Fitting a nanobody to the surface of MprA

A surface that mixes charged and oily side chains poses an awkward chemical problem. A binder has to cover the hydrophobic groups without stranding the charges beside them, which give up water only at a cost. The target here, the response regulator MprA from Synergistota (possibly just one domain of it), offered such a surface across its helices, strands and loops. No experiments were done, so all the structures and binding outcomes below are a model's predictions.

The target sequence: MAKILVVDDAPVVRLLLQNLLRPMEDKGVELLFADDGHEALSVIKKERPTLVFLDIMMAGKSGYDVCETVKKVWGFDDVHIVFLTSRIHPSDRERGSRAGGEGHIAKPFDPEEILAKVREFIPLD

The starting nanobody: EVQLVESGGGLVQAGGFLRLSCELRGSTLDSYTVAWFRQAPGKEREFVAGMALVASYAEFVKGRFTISRDNAKSTVYLQMSSLKPEDTAIYFCARRDYYSTNYAEEKFDYWGRGTQVTVSS

In silico complex, binder last:
Amino acid sequence: MAKILVVDDAPVVRLLLQNLLRPMEDKGVELLFADDGHEALSVIKKERPTLVFLDIMMAGKSGYDVCETVKKVWGFDDVHIVFLTSRIHPSDRERGSRAGGEGHIAKPFDPEEILAKVREFIPLD
Amino acid sequence: EVQLVESGGGLVQAGGFLRLSCELRGSTLDSYTVAWFRQAPGKEREFVAGMALVASYAEFVKGRFTISRDNAKSTVYLQMSSLKPEDTAIYFCARRDYYSTNYAEEKFDYWGRGTQVTVSS
Repeated sequence: MAKILVVDDAPVVRLLLQNLLRPMEDKGVELLFADDGHEALSVIKKERPTLVFLDIMMAGKSGYDVCETVKKVWGFDDVHIVFLTSRIHPSDRERGSRAGGEGHIAKPFDPEEILAKVREFIPLD
Repeated sequence: EVQLVESGGGLVQAGGFLRLSCELRGSTLDSYTVAWFRQAPGKEREFVAGMALVASYAEFVKGRFTISRDNAKSTVYLQMSSLKPEDTAIYFCARRDYYSTNYAEEKFDYWGRGTQVTVSS
């Protein structure tokens, strides 16, 4: 069963993404949610999701720190991380790539950009 | 120690209403998924309704039952309406870690003892 984790400290973002991704549940995809970086690490270690949408700017442990832990420290190459960010500058893209991230989506996000990343990493057919 | 305590079951006529409650003692509702399961005599336990961020329902009960919660009371509810004799079962409340849309029975770590619902024709 493929798993998608959404990490964002804003409840409205988590709800929006659950509603957007709900059709994927019918195709056997499990949706998981976390509201901070520490919870995100716990969920990723236990559930090993295929795809993570990860907010960068969170109190405590940032999205970059989470990504580095997962990709560099744990070596979870099968966990694909796409950042959610209010900023998409070249320096943000470089920092995300160094952490091991596999893309950025600007907030407020276009639903189709989210769904395109799902199609890229989640084998639905 | 986390305990789940169901209440509100009983005998009701077909077409009737019941409100089940599940009180979480020793825990809050934050960051947990709660669900209701049921088991009729001689049958396997089956998913009825669950709540991660939003409510989810088994196909057979959608539209008749409503799951909700009261965070101040650490309590989850199942409002049951238009009850049928086929709804007769023991109803269990369960909790799993994380907000998750996977309501597979084996994912739930804590279970109540159940409350009997009997629907007479």

Residues are numbered sequentially along each chain, not by an antibody scheme. At the start, the nanobody's CDR3 loop lay along the target strand carrying Glu30 to Phe33, while CDR2 touched a neighboring helix. A script chose the substitutions, and each trial was built on and compared with the best design so far, called the reference.

The first trial changed arginine 96 to proline and tyrosine 99 to lysine, both in CDR3. The variant was predicted to bind far more loosely. Arg96 had formed salt bridges with the target's Glu30 and Glu47, while Tyr99 had packed against its Phe33, their backbones hydrogen bonded. The variant could not be placed reliably, and neither substitution could be blamed alone.

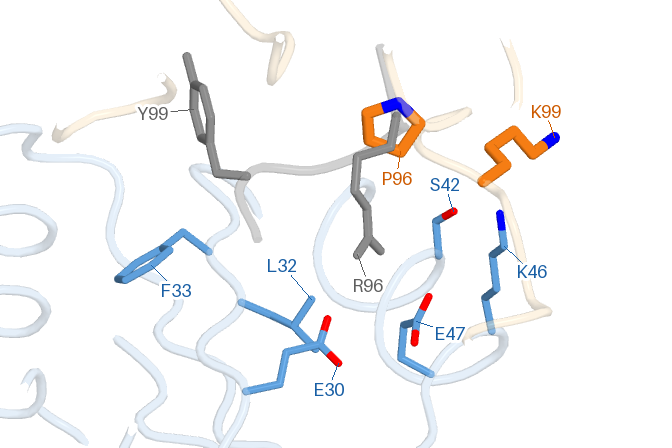
Arginine 96 to proline and tyrosine 99 to lysine, laid onto the reference pose near target Glu30, Phe33 and Glu47, with old side chains gray, new ones orange and target residues blue. Here and below, any dashes link polar atoms that lie close in one sampled model; the description keeps to bonds found in a majority of the models.

When arginine 96 to tyrosine was paired with asparagine 102 to aspartate, predicted affinity fell steeply. Both original residues had engaged the target's Glu30, Asn102 through a hydrogen bond and packing. No dependable pose emerged. Removing a positive charge and adding a negative one beside that glutamate probably created repulsion.

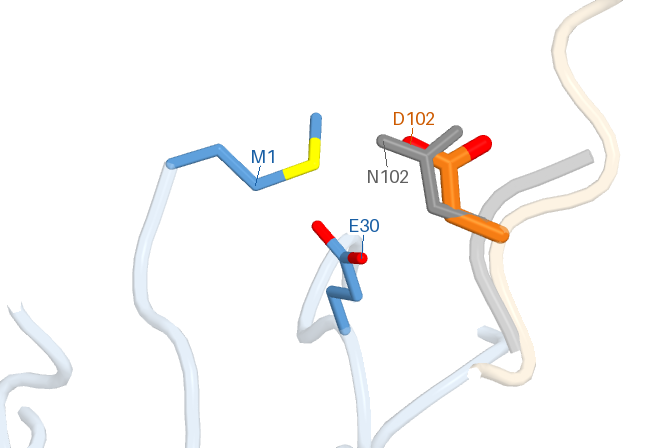
Asparagine 102 to aspartate, with target Met1 and Glu30.

In CDR2, leucine 53 to aspartate made the modelled binder stick far less tightly. Leu53 had rested against the target's Arg14, Gln18 and Phe33, and the variant's position was left uncertain. A short, charged side chain was presumably a poor cover for an aromatic ring.

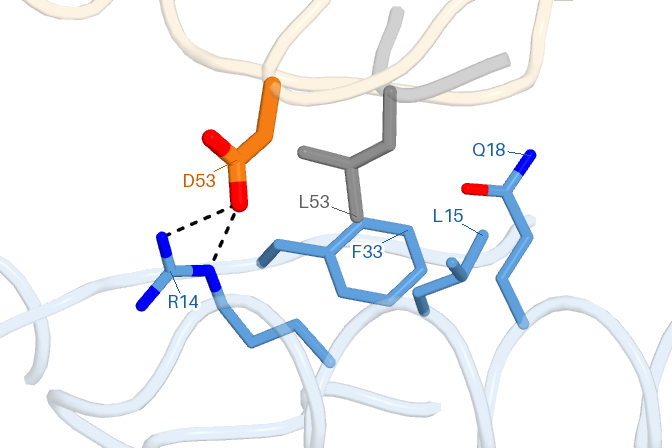
Leucine 53 to aspartate, with target Arg14, Leu15, Gln18 and Phe33.

Leucine 53 to glutamate would, on the next prediction, make binding weaker. Glu53 still packed against the target's Arg14 and Phe33, added a salt bridge to Arg14, and replaced packing on Gln18 with a backbone hydrogen bond. The new ion pair apparently did not repay the cost of bringing a charge into this partly oily patch.

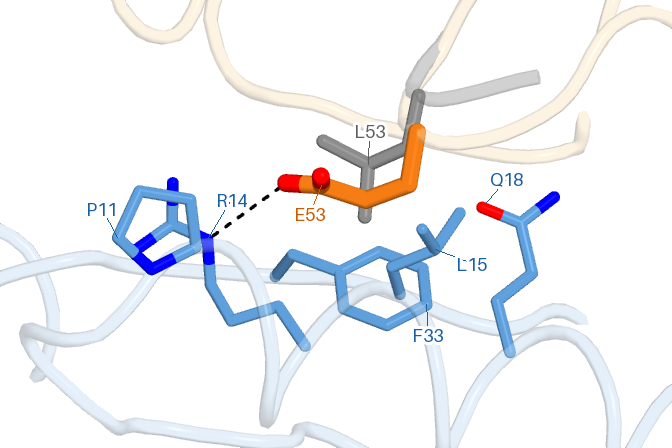
Leucine 53 to glutamate, with target Arg14, Gln18 and Phe33.

With tyrosine 99 to arginine, computed binding improved. Arg99 kept both the backbone hydrogen bond and the packing with the target's Phe33, and added salt bridges to Asp35 and Glu39. The binder's Ser100 also settled against target Leu32. Arginine can lie along a ring while its charged tip reaches beyond, which seemingly outweighed the repulsion from nearby target Arg14. This design became the reference.

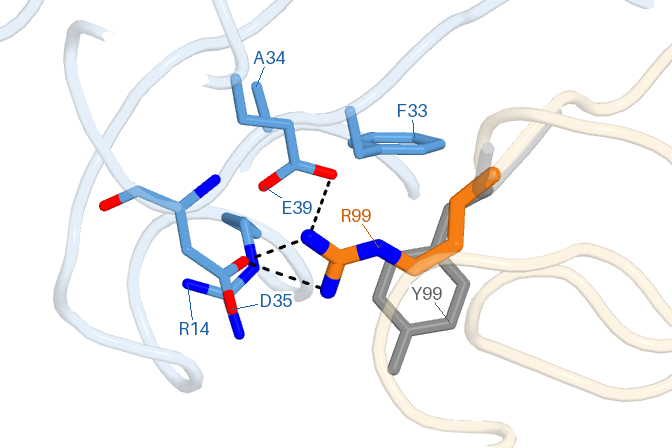
Tyrosine 99 to arginine, with target Arg14, Phe33, Asp35 and Glu39.

The prediction for threonine 101 to arginine was a large loss. Thr101, in CDR3, had nestled against the target's Glu25 and Leu31, hydrogen bonding to the Leu31 backbone through both its own backbone and its hydroxyl. No convincing complex was found with arginine, which was probably too long to fit so close to the strand.

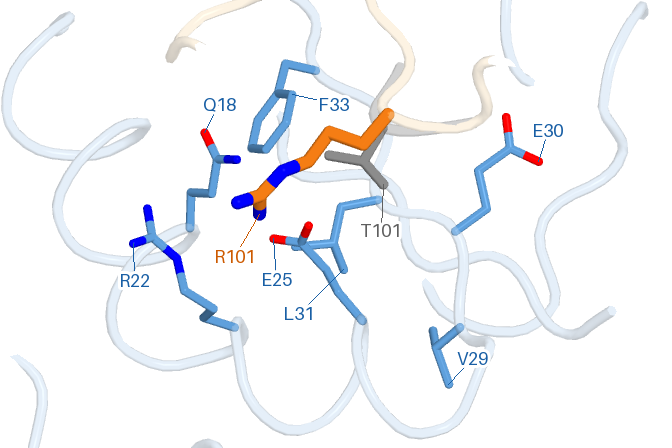
Threonine 101 to arginine, laid onto the reference pose near target Glu25 and Leu31.

Asparagine 102 to histidine gave a binder expected to hold the target more loosely. His102 retained the hydrogen bond and packing with the target's Glu30 and also touched Met1, so the contacts did not explain the decline.

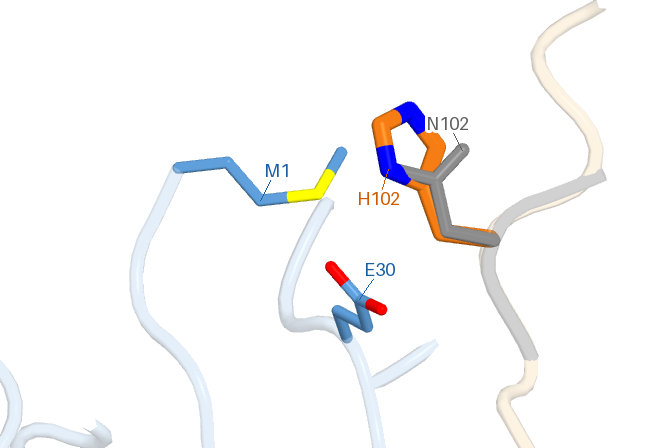
Asparagine 102 to histidine, with target Met1 and Glu30.

Where alanine 104 to serine and lysine 107 to arginine were made together in CDR3, predicted affinity climbed. Position 104 had no lasting target contact before or after. Arg107, like the lysine, sat near the like-charged target Lys3, but it also formed a salt bridge with Glu47. That bridge was a plausible cause, although the substitutions were not separated. Both were carried forward.

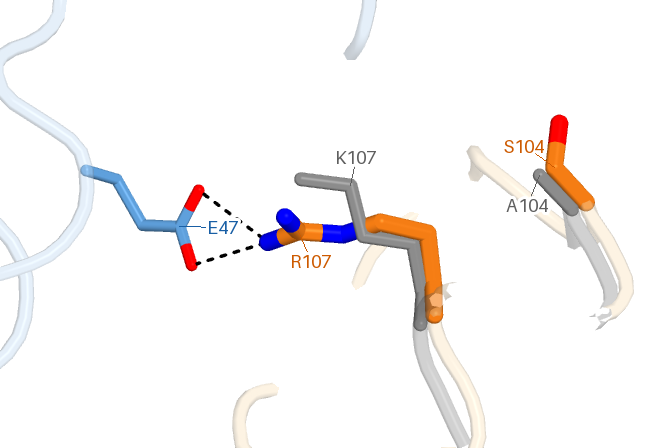
Lysine 107 to arginine and alanine 104 to serine, with target Glu47.

Serine 100 to methionine left the binder sticking much less tightly in the model. Ser100 had hydrogen bonded to the target's Glu30 and packed against Leu32. The variant had no trustworthy pose, perhaps because methionine removed the hydroxyl and demanded more room in the middle of the CDR3 contact.

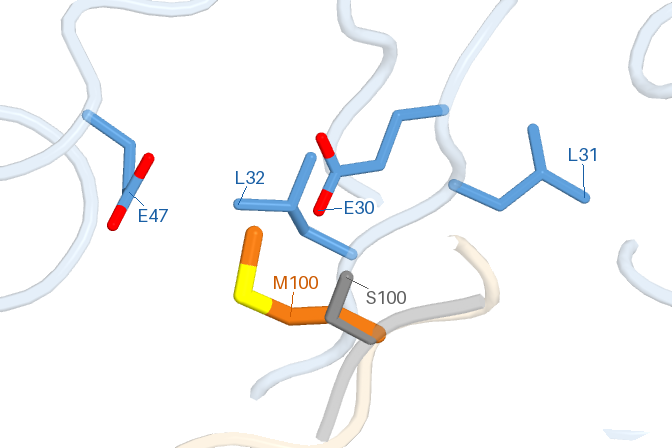
Serine 100 to methionine, with target Glu30 and Leu32.

In CDR1, serine 31 to arginine was predicted to make binding stronger. The serine had only grazed the target's Glu39. Arg31 packed against Asp35 and Glu39 and formed salt bridges with both and with Asp36. A long, positive side chain evidently suited an acidic cluster that serine could scarcely reach, and it joined the reference.

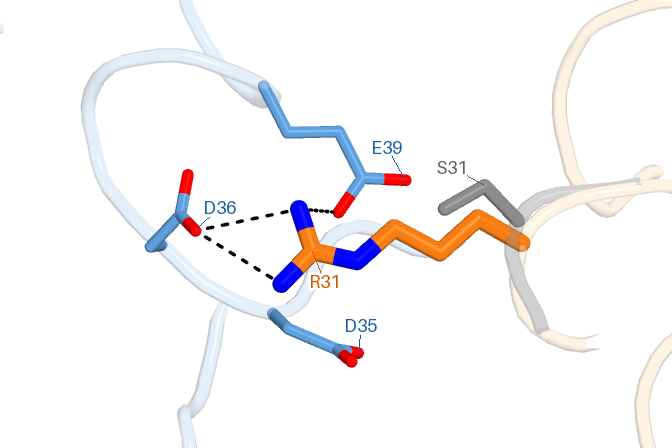
Serine 31 to arginine, with target Asp35, Asp36 and Glu39.

After tyrosine 98 to leucine in CDR3, computed binding held about level. In the reference, Tyr98 hydrogen bonded to the target's Ser42 and lay along Ser42, Val43, Lys46 and Glu47. Leu98 kept only the Glu47 contact, and the binder's Ser100 came away from Leu32. The tyrosine's broad footprint seemed to be worth less than it looked, but with nothing gained, it stayed.

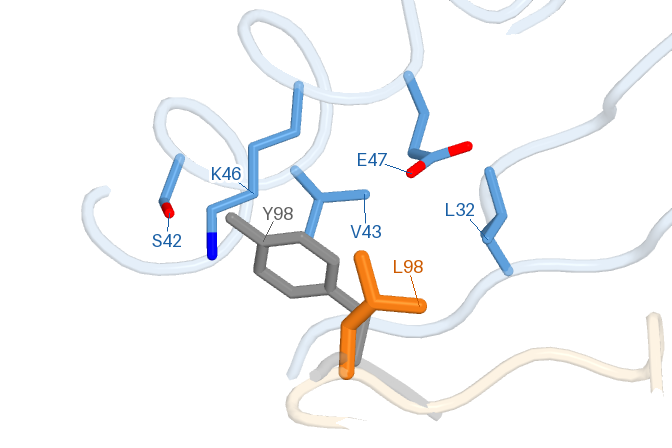
Tyrosine 98 to leucine, with target Ser42, Val43, Lys46 and Glu47.

For leucine 53 to phenylalanine, the prediction was a loss. Leu53 by now packed against the target's Arg14, Leu15 and Phe33. Phe53 gave up Leu15, although it and its neighbor Val54 gained backbone hydrogen bonds to Gln18. Farther away, the binder's Arg31 and Tyr98 lost packing on Asp35 and Ser42, respectively. The larger ring may have shifted the binder, suggesting that shape mattered here as well as hydrophobicity.

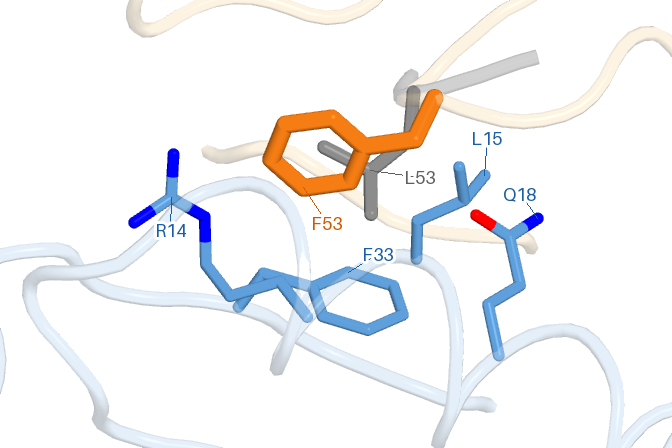
Leucine 53 to phenylalanine, with target Arg14, Leu15, Gln18 and Phe33.

Combining leucine 53 to glycine with valine 54 to alanine produced a binder predicted to grip more loosely. Gly53 merely brushed the target's Leu15 and Gln18, no longer covering Arg14 or Phe33. Ala54 made a backbone hydrogen bond to Gln18, where valine had hardly touched, and the binder's Tyr98 lost packing on Ser42. The missing leucine was a likely cause, though this trial did not isolate it.

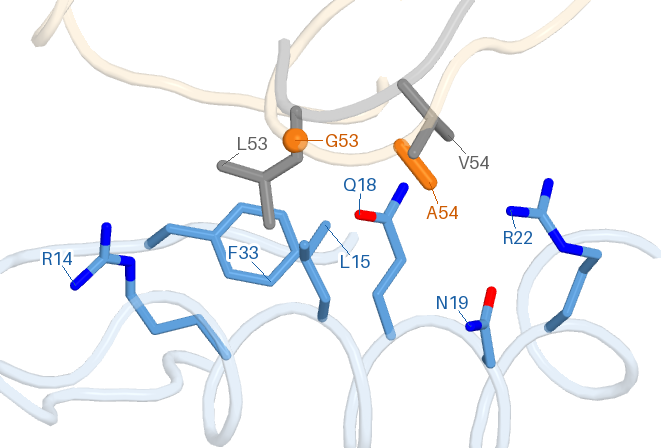
Leucine 53 to glycine and valine 54 to alanine, with target Arg14, Leu15, Gln18 and Phe33.

With tyrosine 98 to histidine and arginine 99 to lysine, modelled affinity slipped. His98 touched the target's Val43 and Glu47 but not Ser42 or Lys46. Lys99 stayed on Phe33 and near Arg14, yet lacked the salt bridges to Asp35 and Glu39. The binder's Arg31 also lost Asp35, and Ser100 lost Leu32. Since leucine had been tolerated at 98, suspicion fell on the lysine, whose tip cannot spread its hydrogen bonds as widely as arginine's.

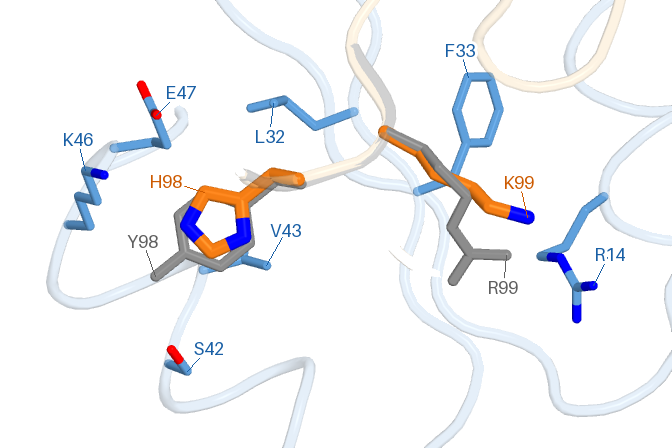
Tyrosine 98 to histidine and arginine 99 to lysine, with target Arg14, Phe33, Ser42, Val43, Lys46 and Glu47.

Arginine 99 to phenylalanine with serine 100 to tyrosine made the binder stick far less tightly, by the computation. Phe99 kept the backbone bond to the target's Phe33 but packed on Val43, Lys46 and Glu47, abandoning Asp35 and Glu39. Tyr100 hydrogen bonded to Glu47 instead of Glu30, and the binder's Arg96 lost its salt bridges. New contacts, including a bridge from binder Asp97 to target Lys46, did not compensate. Together the rings appeared to disrupt the loop's charge pairing.

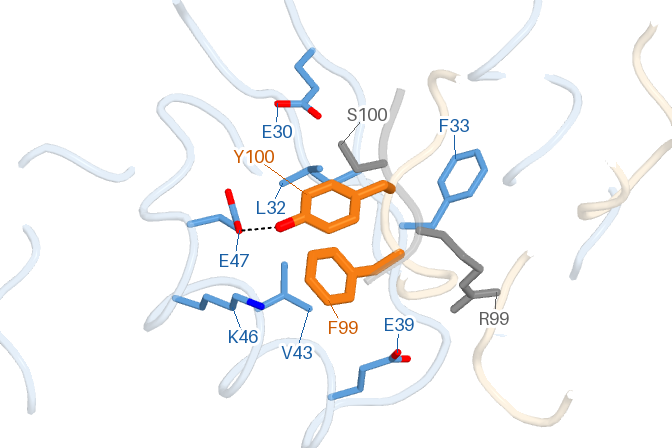
Arginine 99 to phenylalanine and serine 100 to tyrosine, with target Glu30, Phe33, Glu39, Val43, Lys46 and Glu47.

Valine 54 to isoleucine was expected to leave binding much the same. Valine had only skimmed the target's Leu15, Gln18 and Arg22, whereas Ile54 packed against Leu15 and Gln18 and made a backbone hydrogen bond to the latter. Extra contact at this edge apparently counted for little, and the reference kept valine.

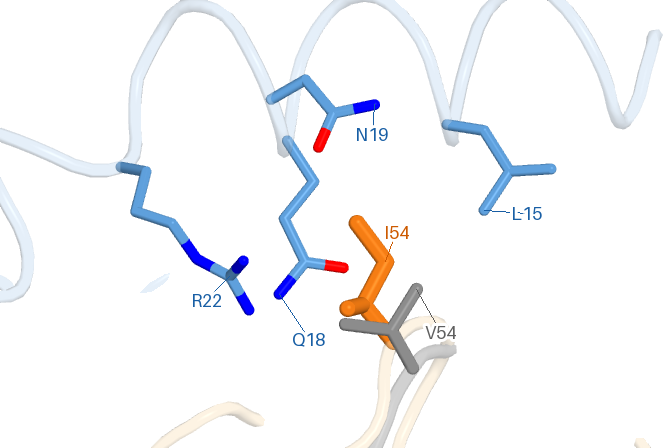
Valine 54 to isoleucine, with target Leu15, Gln18 and Arg22.

With arginine 96 to tyrosine made on its own, predicted binding worsened sharply. A neutral ring could not replace the salt bridges to the target's Glu30 and Glu47, and the model found no secure placement. Losing Arg96 may therefore have been enough to explain the first two trials as well.

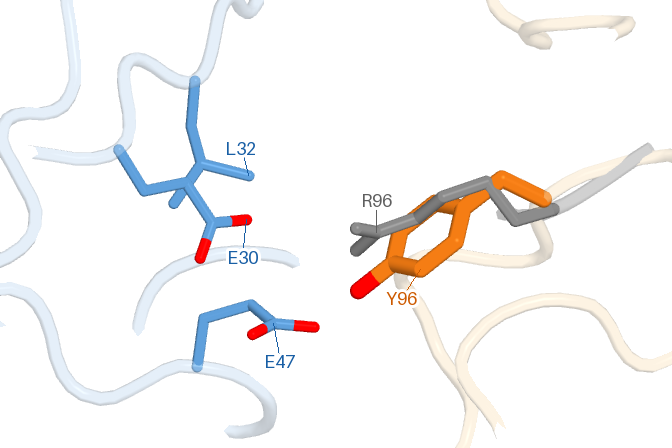
Arginine 96 to tyrosine, laid onto the reference pose near target Glu30, Leu32 and Glu47.

The computed result for arginine 107 to tyrosine was a large loss. Arg107 had bridged to the target's Glu47, whereas Tyr107 made no sustained contact. Packing also disappeared between binder Arg31, Tyr98 and Ser100 and target Glu39, Ser42 and Leu32, respectively. The positive charge seemed to help seat the wider interface, despite the nearness of target Lys3.

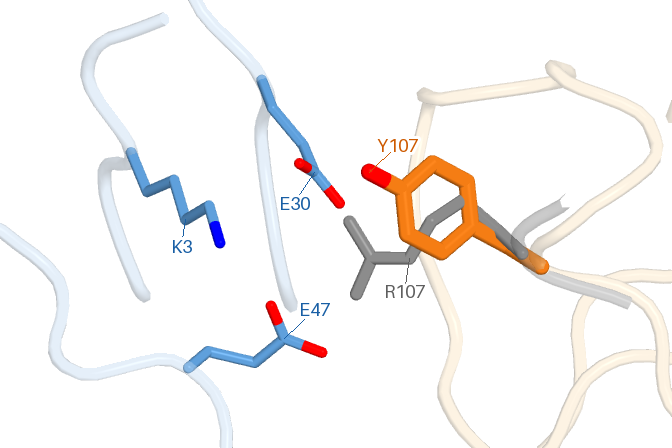
Arginine 107 to tyrosine, with target Lys3, Glu30 and Glu47.

The best design was thus the one from the tenth trial, carrying serine 31 to arginine, tyrosine 99 to arginine, alanine 104 to serine and lysine 107 to arginine. It was predicted to bind far better than the starting nanobody, with a confidently modelled interface.

Its sequence: EVQLVESGGGLVQAGGFLRLSCELRGSTLDRYTVAWFRQAPGKEREFVAGMALVASYAEFVKGRFTISRDNAKSTVYLQMSSLKPEDTAIYFCARRDYRSTNYSEERFDYWGRGTQVTVSS

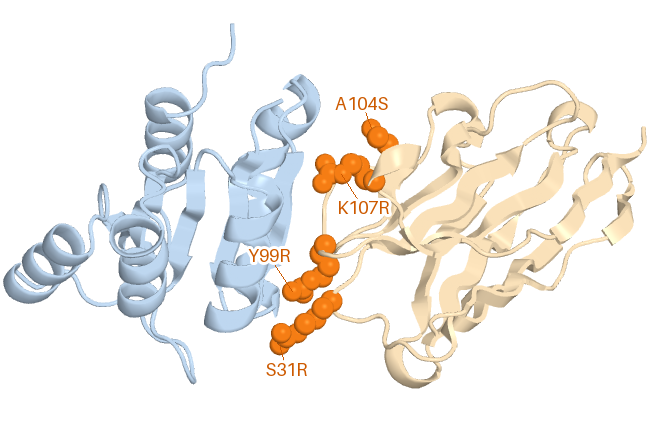
The final complex, with the target pale blue, the binder pale orange and the side chains that differ from the start as orange spheres.

For this target, the predictions favored arginines facing two acidic patches: binder positions 31 and 99 at the cluster of Asp35, Asp36 and Glu39, and positions 96 and 107 at Glu47, with 96 also reaching Glu30. Along the target strand, they favored backbone hydrogen bonds from positions 99 and 101 and the compact polar side chains of Ser100, Thr101 and Asn102. At position 53 they preferred leucine, a mid-sized hydrophobe fitted against the target's Arg14, Leu15 and Phe33, while positions 54 and 98 each tolerated another hydrophobic residue. They argued against replacing those arginines, adding bulk at 100 to 102, or putting an acid or a large ring at 53.